# An antibody Fv against a CARD domain-containing protein

The target was a CARD domain-containing protein from Testudinoidea.

Target sequence: FRHSLTILLNPAGSGGKGQQPEPSDSATGKEEEHFVDRYRVQLIERTTPVEPILDLLHGTVLDNEQYQTIRSGSTSQEKMRKLYQLMPSWNKKCKDQFYEALKAKNRFLIEDLEGN

Starting Fv, numbered sequentially along each chain: VH: DVQLQESGPSLVKPSQTLSLTCSVTGDPGSSDDWSWIRKFPGNRLEYMGFVFGRYLIFYNPSLKSRISITRDTSKNQYYLDLNSVTTEDTATYYCANVDLDYWGQGTLVTVSA VL: DIVLTQSPATLSVTPGNSVSLSCRASQSISSYLHWYQQKSHESPRLLIKYVSQSVSGIPSRFSGSGSGTDFTLSINSVETEDFGMYFCQQDYGLVDTFGGGTKLEIK

Folding the sequences together gives this model.
């Protein structure tokens, strides 16, 4: 999760698969899409406020430069889009931490997406 | 039904560390998201911090140099340490889940010489 | 920190009458406001979540309304077991905060 992921280029555009979960796999699959990838569009559109989530990830998932860059977004959606530009370089541990921060600060949204 | 119970000393001297344990009993389902809250004389409530999931820890910035929240998942316990206490830390201390819908009974801690 | 200001500090009411308790936030918190009751020697009890959502086991005489910065807890036909302290709480910001409370007491 450091800048050594200099490939910042472009994972963009292909992020989450939209909301097409494929449930045909009763857990034998190796297609375990992470929650934050699965719900990318809805998380970008609906997560507010974003700054508390960034504060929770600062120093663990986000280094200081990444944190400041994301905070510079003018809207919640812009901040989330900047955060998701880093996502392709994250391993599962980073995504788990992001999920935990979302669940800790946006319980209602996360419960809604998990199907209540 | 989940029960939370705080334990620890009821009297602590200034400059010492206040240490409390929260024990979870019953059928908690998941026991990975715990917080501490305190209520001062005069009914002011203060959120102190939480541990959540495998990785997330948060401390209220007003306490960050003095507070530590840890847990032992094998015992279903989590702990509050608040160092360098003063009489202003006298309060009833509650453990709760992060969503604040399950609370312990609270334990009064008095900081006095 | 987001400051929640509750008013009035004390509200005296005769059982059977209805009351409204106010909570005002120092900035918009959307709908991230929750209400708790705390009786003497008890832990806080969640009454209403997310401004107006009911909580299992809470009497229907409790209801909530508002948005943004102004929020209200309403109690229709107050009963004797309703007397005690009431707190609002927000979890919109990084640090959860609570209002200073309203004491509901018998007139």
């Amino acid at each position: 999760f450091r800048h050594s992921l200099t490939i910042l280029l472009n994972p963009a555009g292909s992020g989450g698969k939209g909301q097409q979960p494929e449930p045909s796999d009763s857990a034998t699959g190796k297609e375990e899409e992470h929650f934050v990838d699965r719900y990318r569009v809805q998380l970008i559109e609906r997560t507010t406020p974003v700054e508390p989530i960034l504060d929770l990830l600062h120093g663990t998932v986000l280094d200081n430069e990444q944190y400041q860059t994301i905070r510079s977004g003018s809207t919640s959606q812009e901040k989330m889009r900047k955060l998701y530009q880093l996502m392709p370089s994250w391993n599962k541990k980073c995504k788990d931490q992001f999920y935990e921060a979302l669940k800790a600060k946006n319980r209602f949204l996360i419960e809604d997406l998990e199907g209540n | 039904d989940v029960q939370l119970q705080e334990s620890g000393p009821s009297l602590v001297k200034p400059s010492q560390t206040l240490s409390l344990t929260c024990s979870v009993t019953g059928d908690p389902g998941s026991s990975d998201d715990w917080s501490w809250i305190r209520k001062f004389p005069g009914n002011r409530l203060e959120y102190m911090g939480f541990v959540f999931g495998r990785y997330l820890i948060f401390y209220n910035p007003s306490l960050k140099s003095r507070i530590s929240i840890t847990r032992d998942t094998s015992k279903n316990q989590y702990y509050l340490d608040l160092n360098s206490v003063t009489t202003e830390d006298t309060a009833t201390y509650y453990c709760a889940n992060v969503d604040l819908d399950y609370w312990g009974q609270g334990t009064l801690v008095t900081v006095s010489a | 920190d987001i400051v929640l200001t509750q008013s009035p500090a004390t509200l005296s009411v005769t059982p059977g009458n209805s009351v409204s308790l106010s909570c005002r936030a120092s900035q918009s918190i959307s709908s991230y406001l929750h209400w708790y009751q705390q009786k003497s020697h008890e832990s806080p009890r969640l009454l209403i979540k997310y401004v107006s959502q009911s909580v299992s086991g809470i009497p229907s005489r409790f209801s909530g309304s508002g948005s943004g910065t102004d929020f209200t807890l309403s109690i229709n036909s107050v009963e004797t077991e309703d007397f005690g302290m009431y707190f609002c709480q927000q979890d919109y910001g990084l640090v959860d905060t609570f209002g200073g409370g309203t004491k509901l007491e018998i007139k």

All structures and binding effects here were computed, and none was measured.

## Heavy-chain CDR-H2 and CDR-H3

The predicted interface for heavy-chain L56W was far worse than that of the starting design. The leucine had rested against target L56, E100 and A101, with a backbone hydrogen bond to E100. The variant could not be placed reliably, perhaps because an indole was too large for that space.

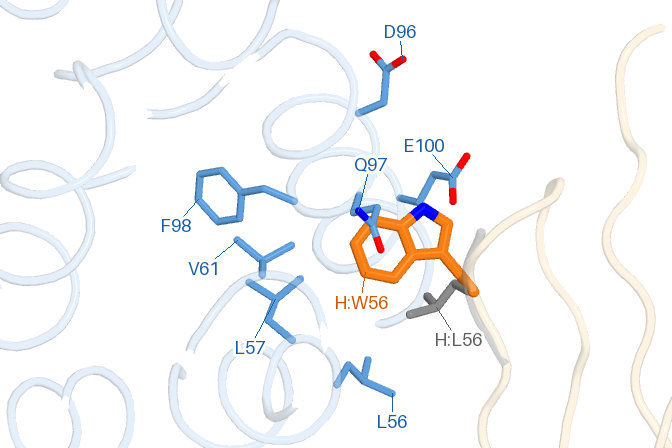
Heavy-chain L56W laid onto the earlier pose, with the old side chain gray, the new one orange, and target residues including L56, Q97 and E100 blue. Throughout, dashed lines are the polar contacts of just the one model drawn; some don't hold up in repeat predictions, and the text doesn't count them.

Relative to the starting design, heavy-chain V98H greatly strengthened the predicted association. Valine had only grazed target A104, whereas histidine packed against it and hydrogen-bonded to its backbone, in a shifted pose. The longer, polar side chain probably satisfied a main-chain group that valine could not. This variant became the current lead.

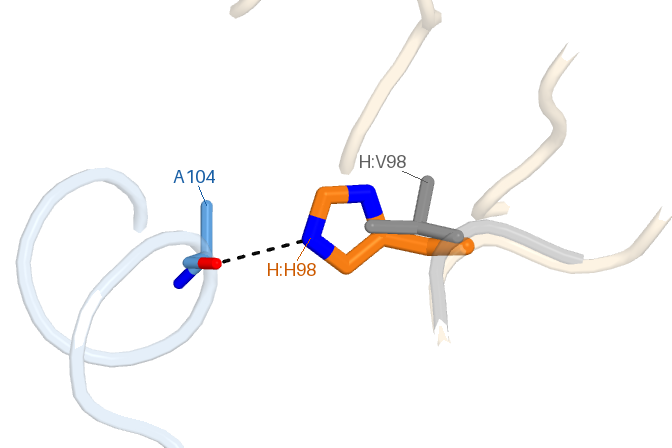
Heavy-chain V98H beside target A104, with the old binder laid onto the new pose.

With heavy-chain Y55F/Y59I and light-chain Y50L, predicted binding went down. The pose moved, but heavy-chain F55 kept the tyrosine's contacts along target K93, D96, Q97 and E100, and heavy-chain I59 gave up only a marginal contact with target L8. Light-chain L50 still met target F108 but could not hydrogen-bond to its backbone. That bond was a plausible cause, although the substitutions were not separated.

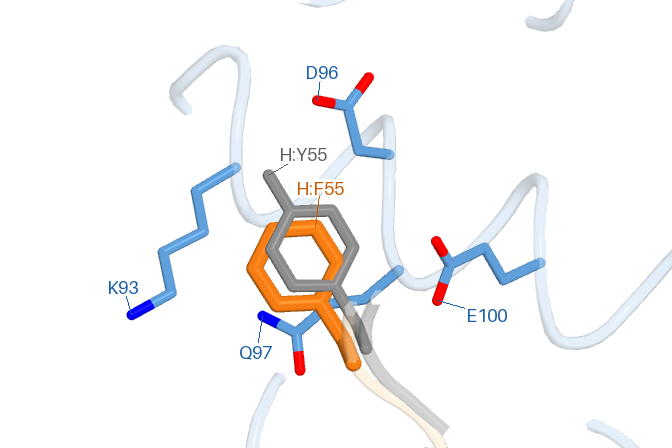
Heavy-chain Y55F with target K93, D96, Q97 and E100, the old binder laid onto the new pose.

The heavy-chain L56V variant's predicted affinity was essentially maintained. Valine kept the packing against target E100 and A101 and, as the pose shifted, recovered the contact with target L56 and the backbone bond to E100, both absent from the current lead. Light-chain L94 meanwhile lost its backbone bond to target K105. A smaller aliphatic residue seemed acceptable here, but it was not carried forward.

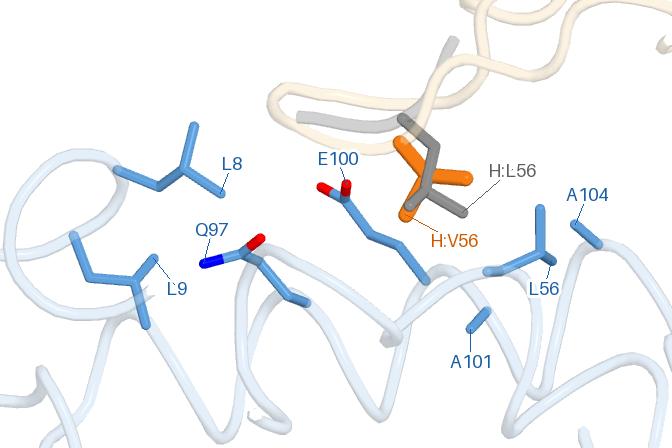
Heavy-chain L56V among target L56, E100, A101 and A104.

## The light-chain tyrosines and the CDR-H2 turn

With light-chain Y50F/Y92L, the Fv was predicted to grip the target less well. Phenylalanine lay against target R107 and F108 but lacked the hydroxyl to bond the F108 backbone, while leucine preserved the contact with target P49. Light-chain Y32 also lost its hydrogen bonds to target N106 and the T48 backbone. Since packing survived, the missing polar contacts were the likelier explanation.

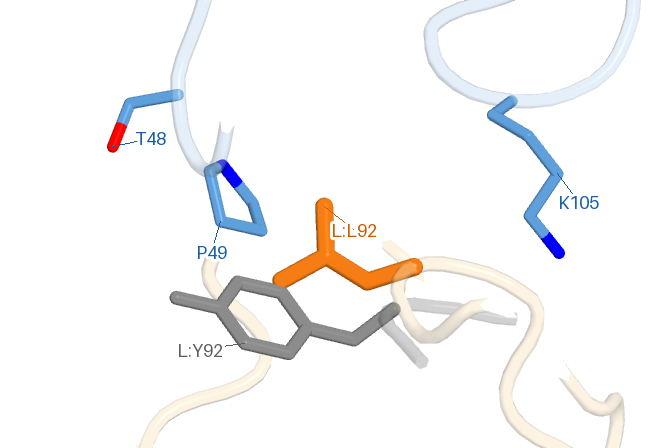
Light-chain Y92L near target T48, P49 and K105.

For heavy-chain F52W/Y59E, the modelled interface was far poorer than the current lead's, and no trustworthy pose emerged. Heavy-chain F52 had sat on the target helix at E100, K103 and A104, while Y59 had merely brushed target L8. Crowding by the larger ring was a reasonable guess, but the new charge could also have contributed.

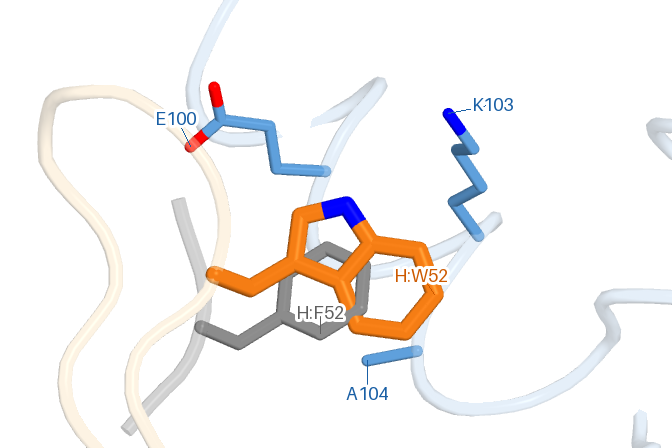
Heavy-chain F52W beside target E100, K103 and A104.

Compared with the current lead, light-chain Y50E weakened the computed association. Glutamate still packed against target F108 but lost the bond to its backbone, and a new contact between light-chain Y32 and target P49 did not compensate. This single substitution showed that the position mattered. Leucine, phenylalanine and glutamate had all lost the same bond, suggesting that tyrosine was useful for holding a hydroxyl at the right distance.

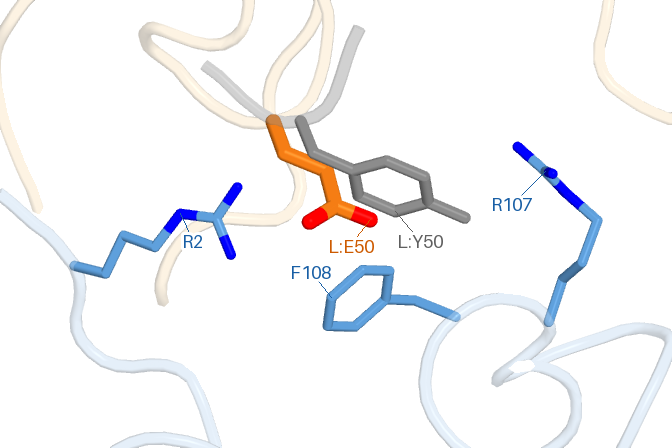
Light-chain Y50E with target R2, R107 and F108.

When heavy-chain G53L was introduced, predicted binding fell sharply. Glycine had made only glancing contact with target E100, and the variant gave no dependable pose to inspect. The loop may have needed a backbone conformation that glycine adopts easily, or simply lacked room for leucine.

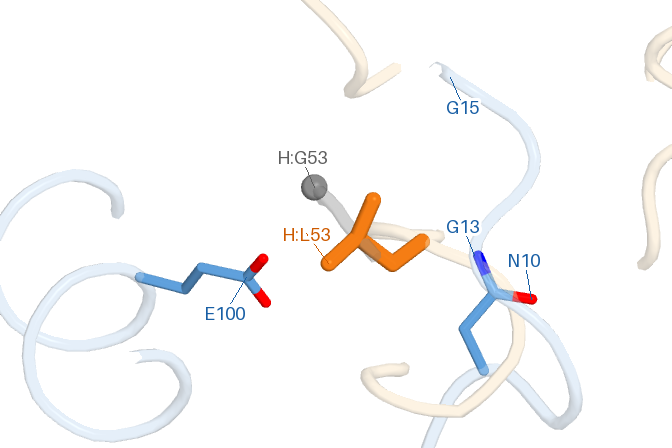
Heavy-chain G53L laid onto the earlier pose, near target N10, G13, G15 and E100.

## CDR-L3 and the surrounding loops

The light-chain Y92N/G93D/L94I variant's predicted affinity decreased greatly. Asparagine scarcely reached target P49, where the tyrosine had packed, and aspartate kept the backbone bond to target K105 but brought a negative charge close to target D55. Isoleucine lost the contact with target P52 and the leucine's backbone bond to K105. In the altered pose, light-chain Y32 traded its bond to target N106 for packing on P49. Repulsion and poorer packing probably acted together.

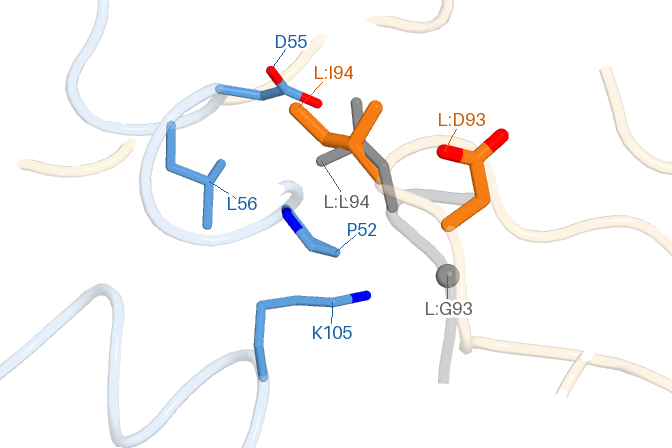
Light-chain G93D/L94I with target P52, D55, L56 and K105.

With heavy-chain R54A, the Fv was expected to hold the target about as well as before, and the current lead was retained. The hydrogen bond to target E100 came from the binder's backbone, so it survived removal of most of the side chain. Light-chain Y50 stopped packing against target F108, at no evident cost.

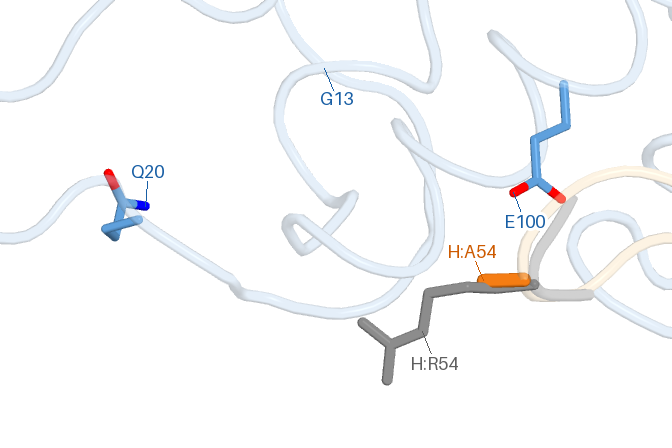
Heavy-chain R54A near target G13, Q20 and E100.

The predicted interface for heavy-chain L56I with light-chain Y32R was better than that of the current lead. Isoleucine retained target E100 and A101 and added target L56 and the backbone bond to E100. Arginine kept the hydrogen bond to the target T48 backbone and exchanged the one to N106 for one to the K105 backbone, a natural role for a long hydrogen-bond donor. The pose shifted, and light-chain Y50 lost its packing on target F108. Valine had made the same contacts as isoleucine without benefit, which hinted at the arginine, but neither substitution was tested alone. Both were carried forward.

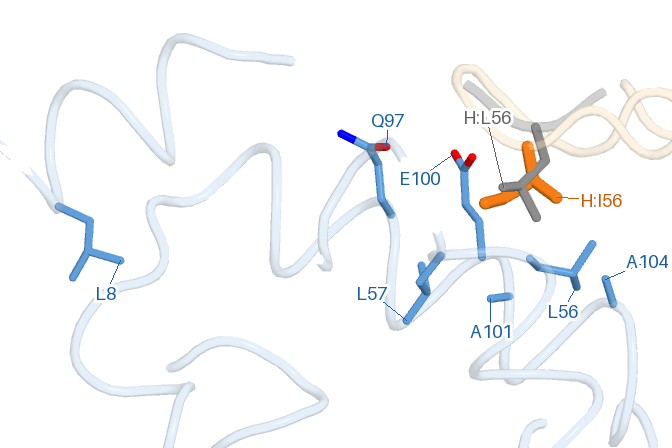
Heavy-chain L56I among target L56, E100, A101 and A104.

Relative to this new lead, light-chain V55M left the modelled association about the same and was not kept. Neither residue at this CDR-L2 position made persistent contact with the target.

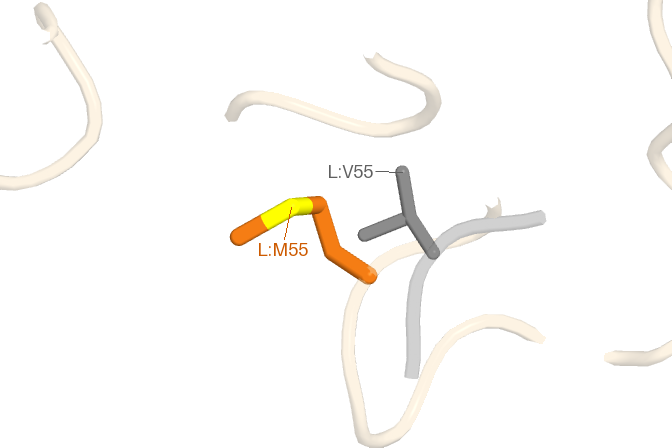
Light-chain V55M, with no target residue close enough to be drawn.

On introducing light-chain Y92W/G93S/L94M, computed binding went down. Tryptophan still covered target P49, serine kept the backbone bond to target K105, and methionine packed against target P52, D55 and L56. The backbone bond from light-chain position 94 to K105 disappeared, as did the packing of heavy-chain F58 on target L56. The new side chains may have disturbed the patch where both chains met the target, though no single one could be blamed.

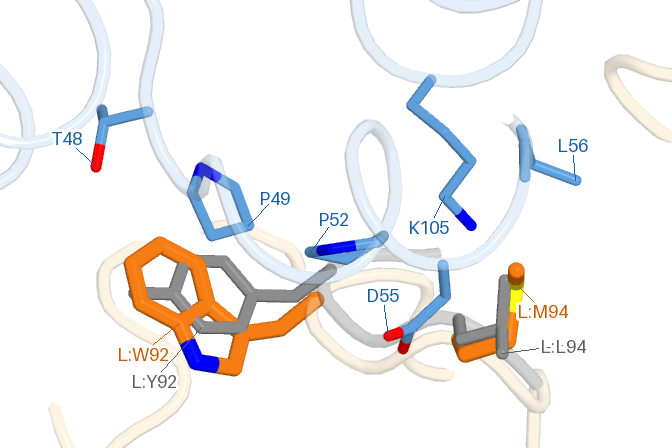
Light-chain Y92W/L94M with target P49, P52, D55, L56 and K105.

For heavy-chain G53L combined with light-chain Y92L, predicted affinity decreased steeply. The complex was too uncertain to show what became of the glycine's slight contact with target E100 or the tyrosine's packing on target P49. Heavy-chain G53L had failed similarly on its own, making it the main suspect.

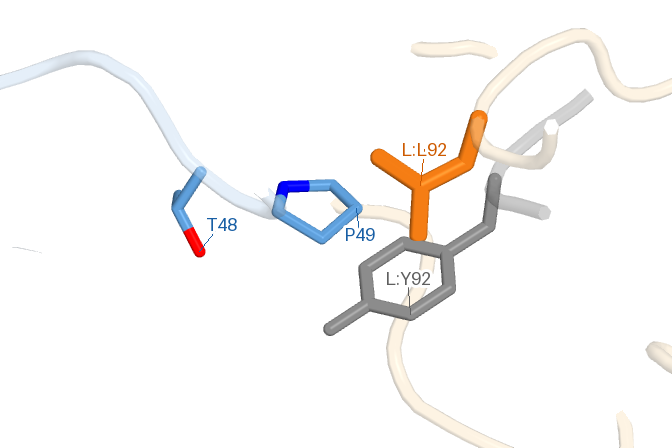
Light-chain Y92L beside target T48 and P49.

## The flanks of CDR-H2, with CDR-H1 and the light-chain loops

With heavy-chain F50I, the modelled grip on the target was weaker. Phenylalanine had spanned target L56 and A104, whereas the shorter isoleucine held neither. As the pose moved, heavy-chain D33 lost a salt bridge to target R107, heavy-chain F52 lost its packing on that arginine, and heavy-chain I56 lost its backbone bond to target E100. A new hydrogen bond from heavy-chain H98 to target R107 and renewed packing of light-chain Y50 on target F108 did not make up the difference. The ring appeared to help seat the heavy chain.

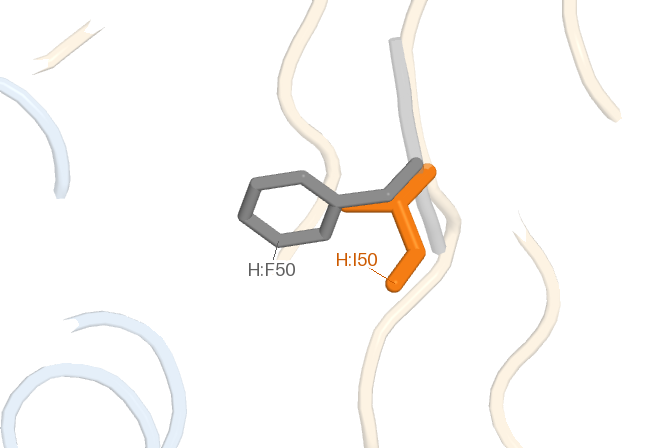
Heavy-chain F50I, the old binder laid onto the new pose, with no target residue near enough to be drawn.

The computed interface for heavy-chain I57K with light-chain S30D/S52T was about equal to the current lead's. Lysine skimmed target L56 just as isoleucine had, aspartate gained a faint contact with target T48, and light-chain position 52 still had no stable partner. These positions seemed peripheral, and the variant was not adopted.

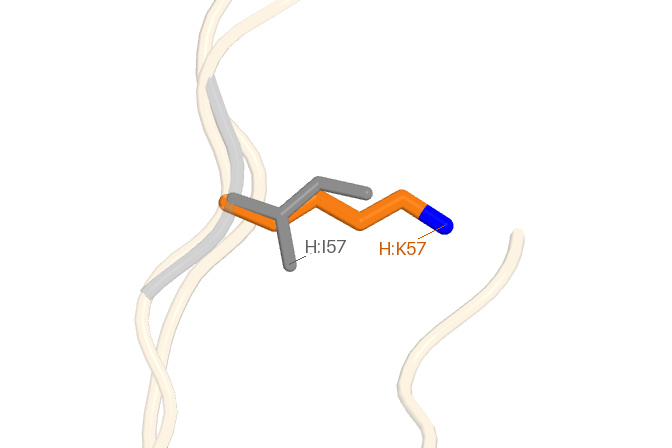
Heavy-chain I57K, with no target residue within drawing distance.

Against the current lead, heavy-chain D33G/R54K with light-chain S30D strengthened the predicted association, and all three were kept. Glycine gave up the salt bridge to target R107, but neighbouring heavy-chain D32 formed one with target K103. Lysine retained the backbone bond to target E100 while shedding both the arginine's salt bridge to target D96 and its unfavorable approach to target K92. Light-chain D30 again just touched target T48. The new salt bridge and reduced repulsion may have outweighed the losses, but the contacts did not settle which substitution helped.

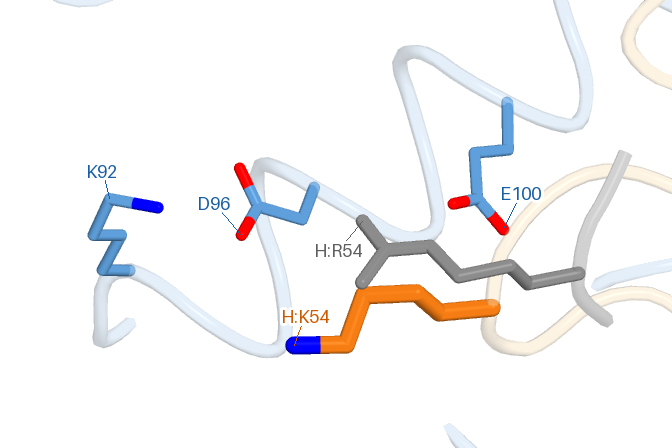
Heavy-chain R54K with target K92, D96 and E100.

With heavy-chain F58Y and light-chain L94Y, expected binding dropped. Heavy-chain Y58 still lay against target L56, and light-chain Y94 still covered target P52, D55 and L56, even restoring a backbone bond to target K105. The contacts did not explain the decline, although placing hydroxyls around a hydrophobic leucine might have carried a cost.

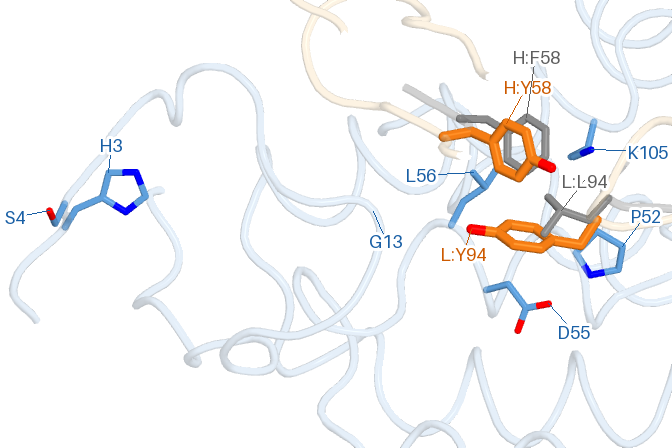
Heavy-chain F58Y and light-chain L94Y with target P52, D55, L56 and K105.

## What this target wanted from a binder

The best design carried heavy-chain D33G/R54K/L56I/V98H and light-chain S30D/Y32R. It was predicted to bind far better than the starting Fv, with a confidently modelled interface.

Final sequence: VH: DVQLQESGPSLVKPSQTLSLTCSVTGDPGSSDGWSWIRKFPGNRLEYMGFVFGKYIIFYNPSLKSRISITRDTSKNQYYLDLNSVTTEDTATYYCANHDLDYWGQGTLVTVSA VL: DIVLTQSPATLSVTPGNSVSLSCRASQSIDSRLHWYQQKSHESPRLLIKYVSQSVSGIPSRFSGSGSGTDFTLSINSVETEDFGMYFCQQDYGLVDTFGGGTKLEIK

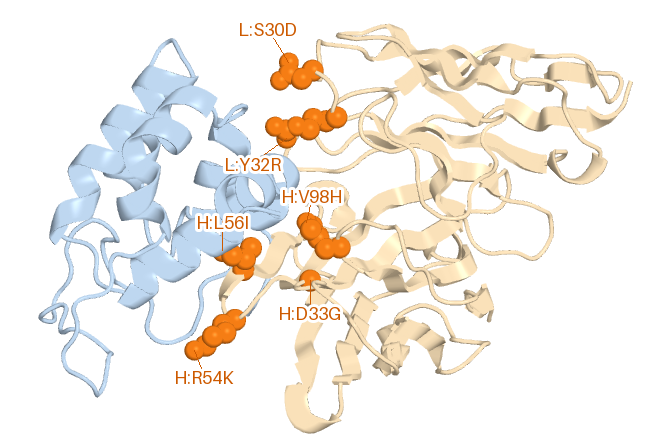
The whole final complex, with the target pale blue, the binder pale orange, and side chains that differ from the start as orange spheres.

The predictions favored a hydrophobic CDR-H2 laid across target L56 and the helix from K93 to K105. That meant phenylalanines at heavy-chain 50, 52 and 58, an aromatic ring at 55, an aliphatic residue at 56 and glycine at 53. On the light chain, they favored Y92 against target P49, G93 beside it, and L94 against target P52, D55 and L56, although those preferences came only from combined substitutions.

Around this core, the predictions favored side chains that hydrogen-bonded to the target's backbone: most clearly heavy-chain H98 to A104, and probably light-chain R32 to T48 and K105. Light-chain 50 was best left as tyrosine, even though its bond to target F108 was not among the final contacts. Acidic residues matched the target's basic ones, with heavy-chain D32 on K103, heavy-chain D99 on R107 and light-chain D96 on K105.

Heavy-chain 54 and 57 and light-chain 30, 52 and 55 tolerated the changes tried. The predictions disfavored added bulk at heavy-chain 53 and 56, and possibly 52, as well as loss of the ring at heavy-chain 50. Less certainly, they argued against a negative charge near target D55 and extra hydroxyls around target L56.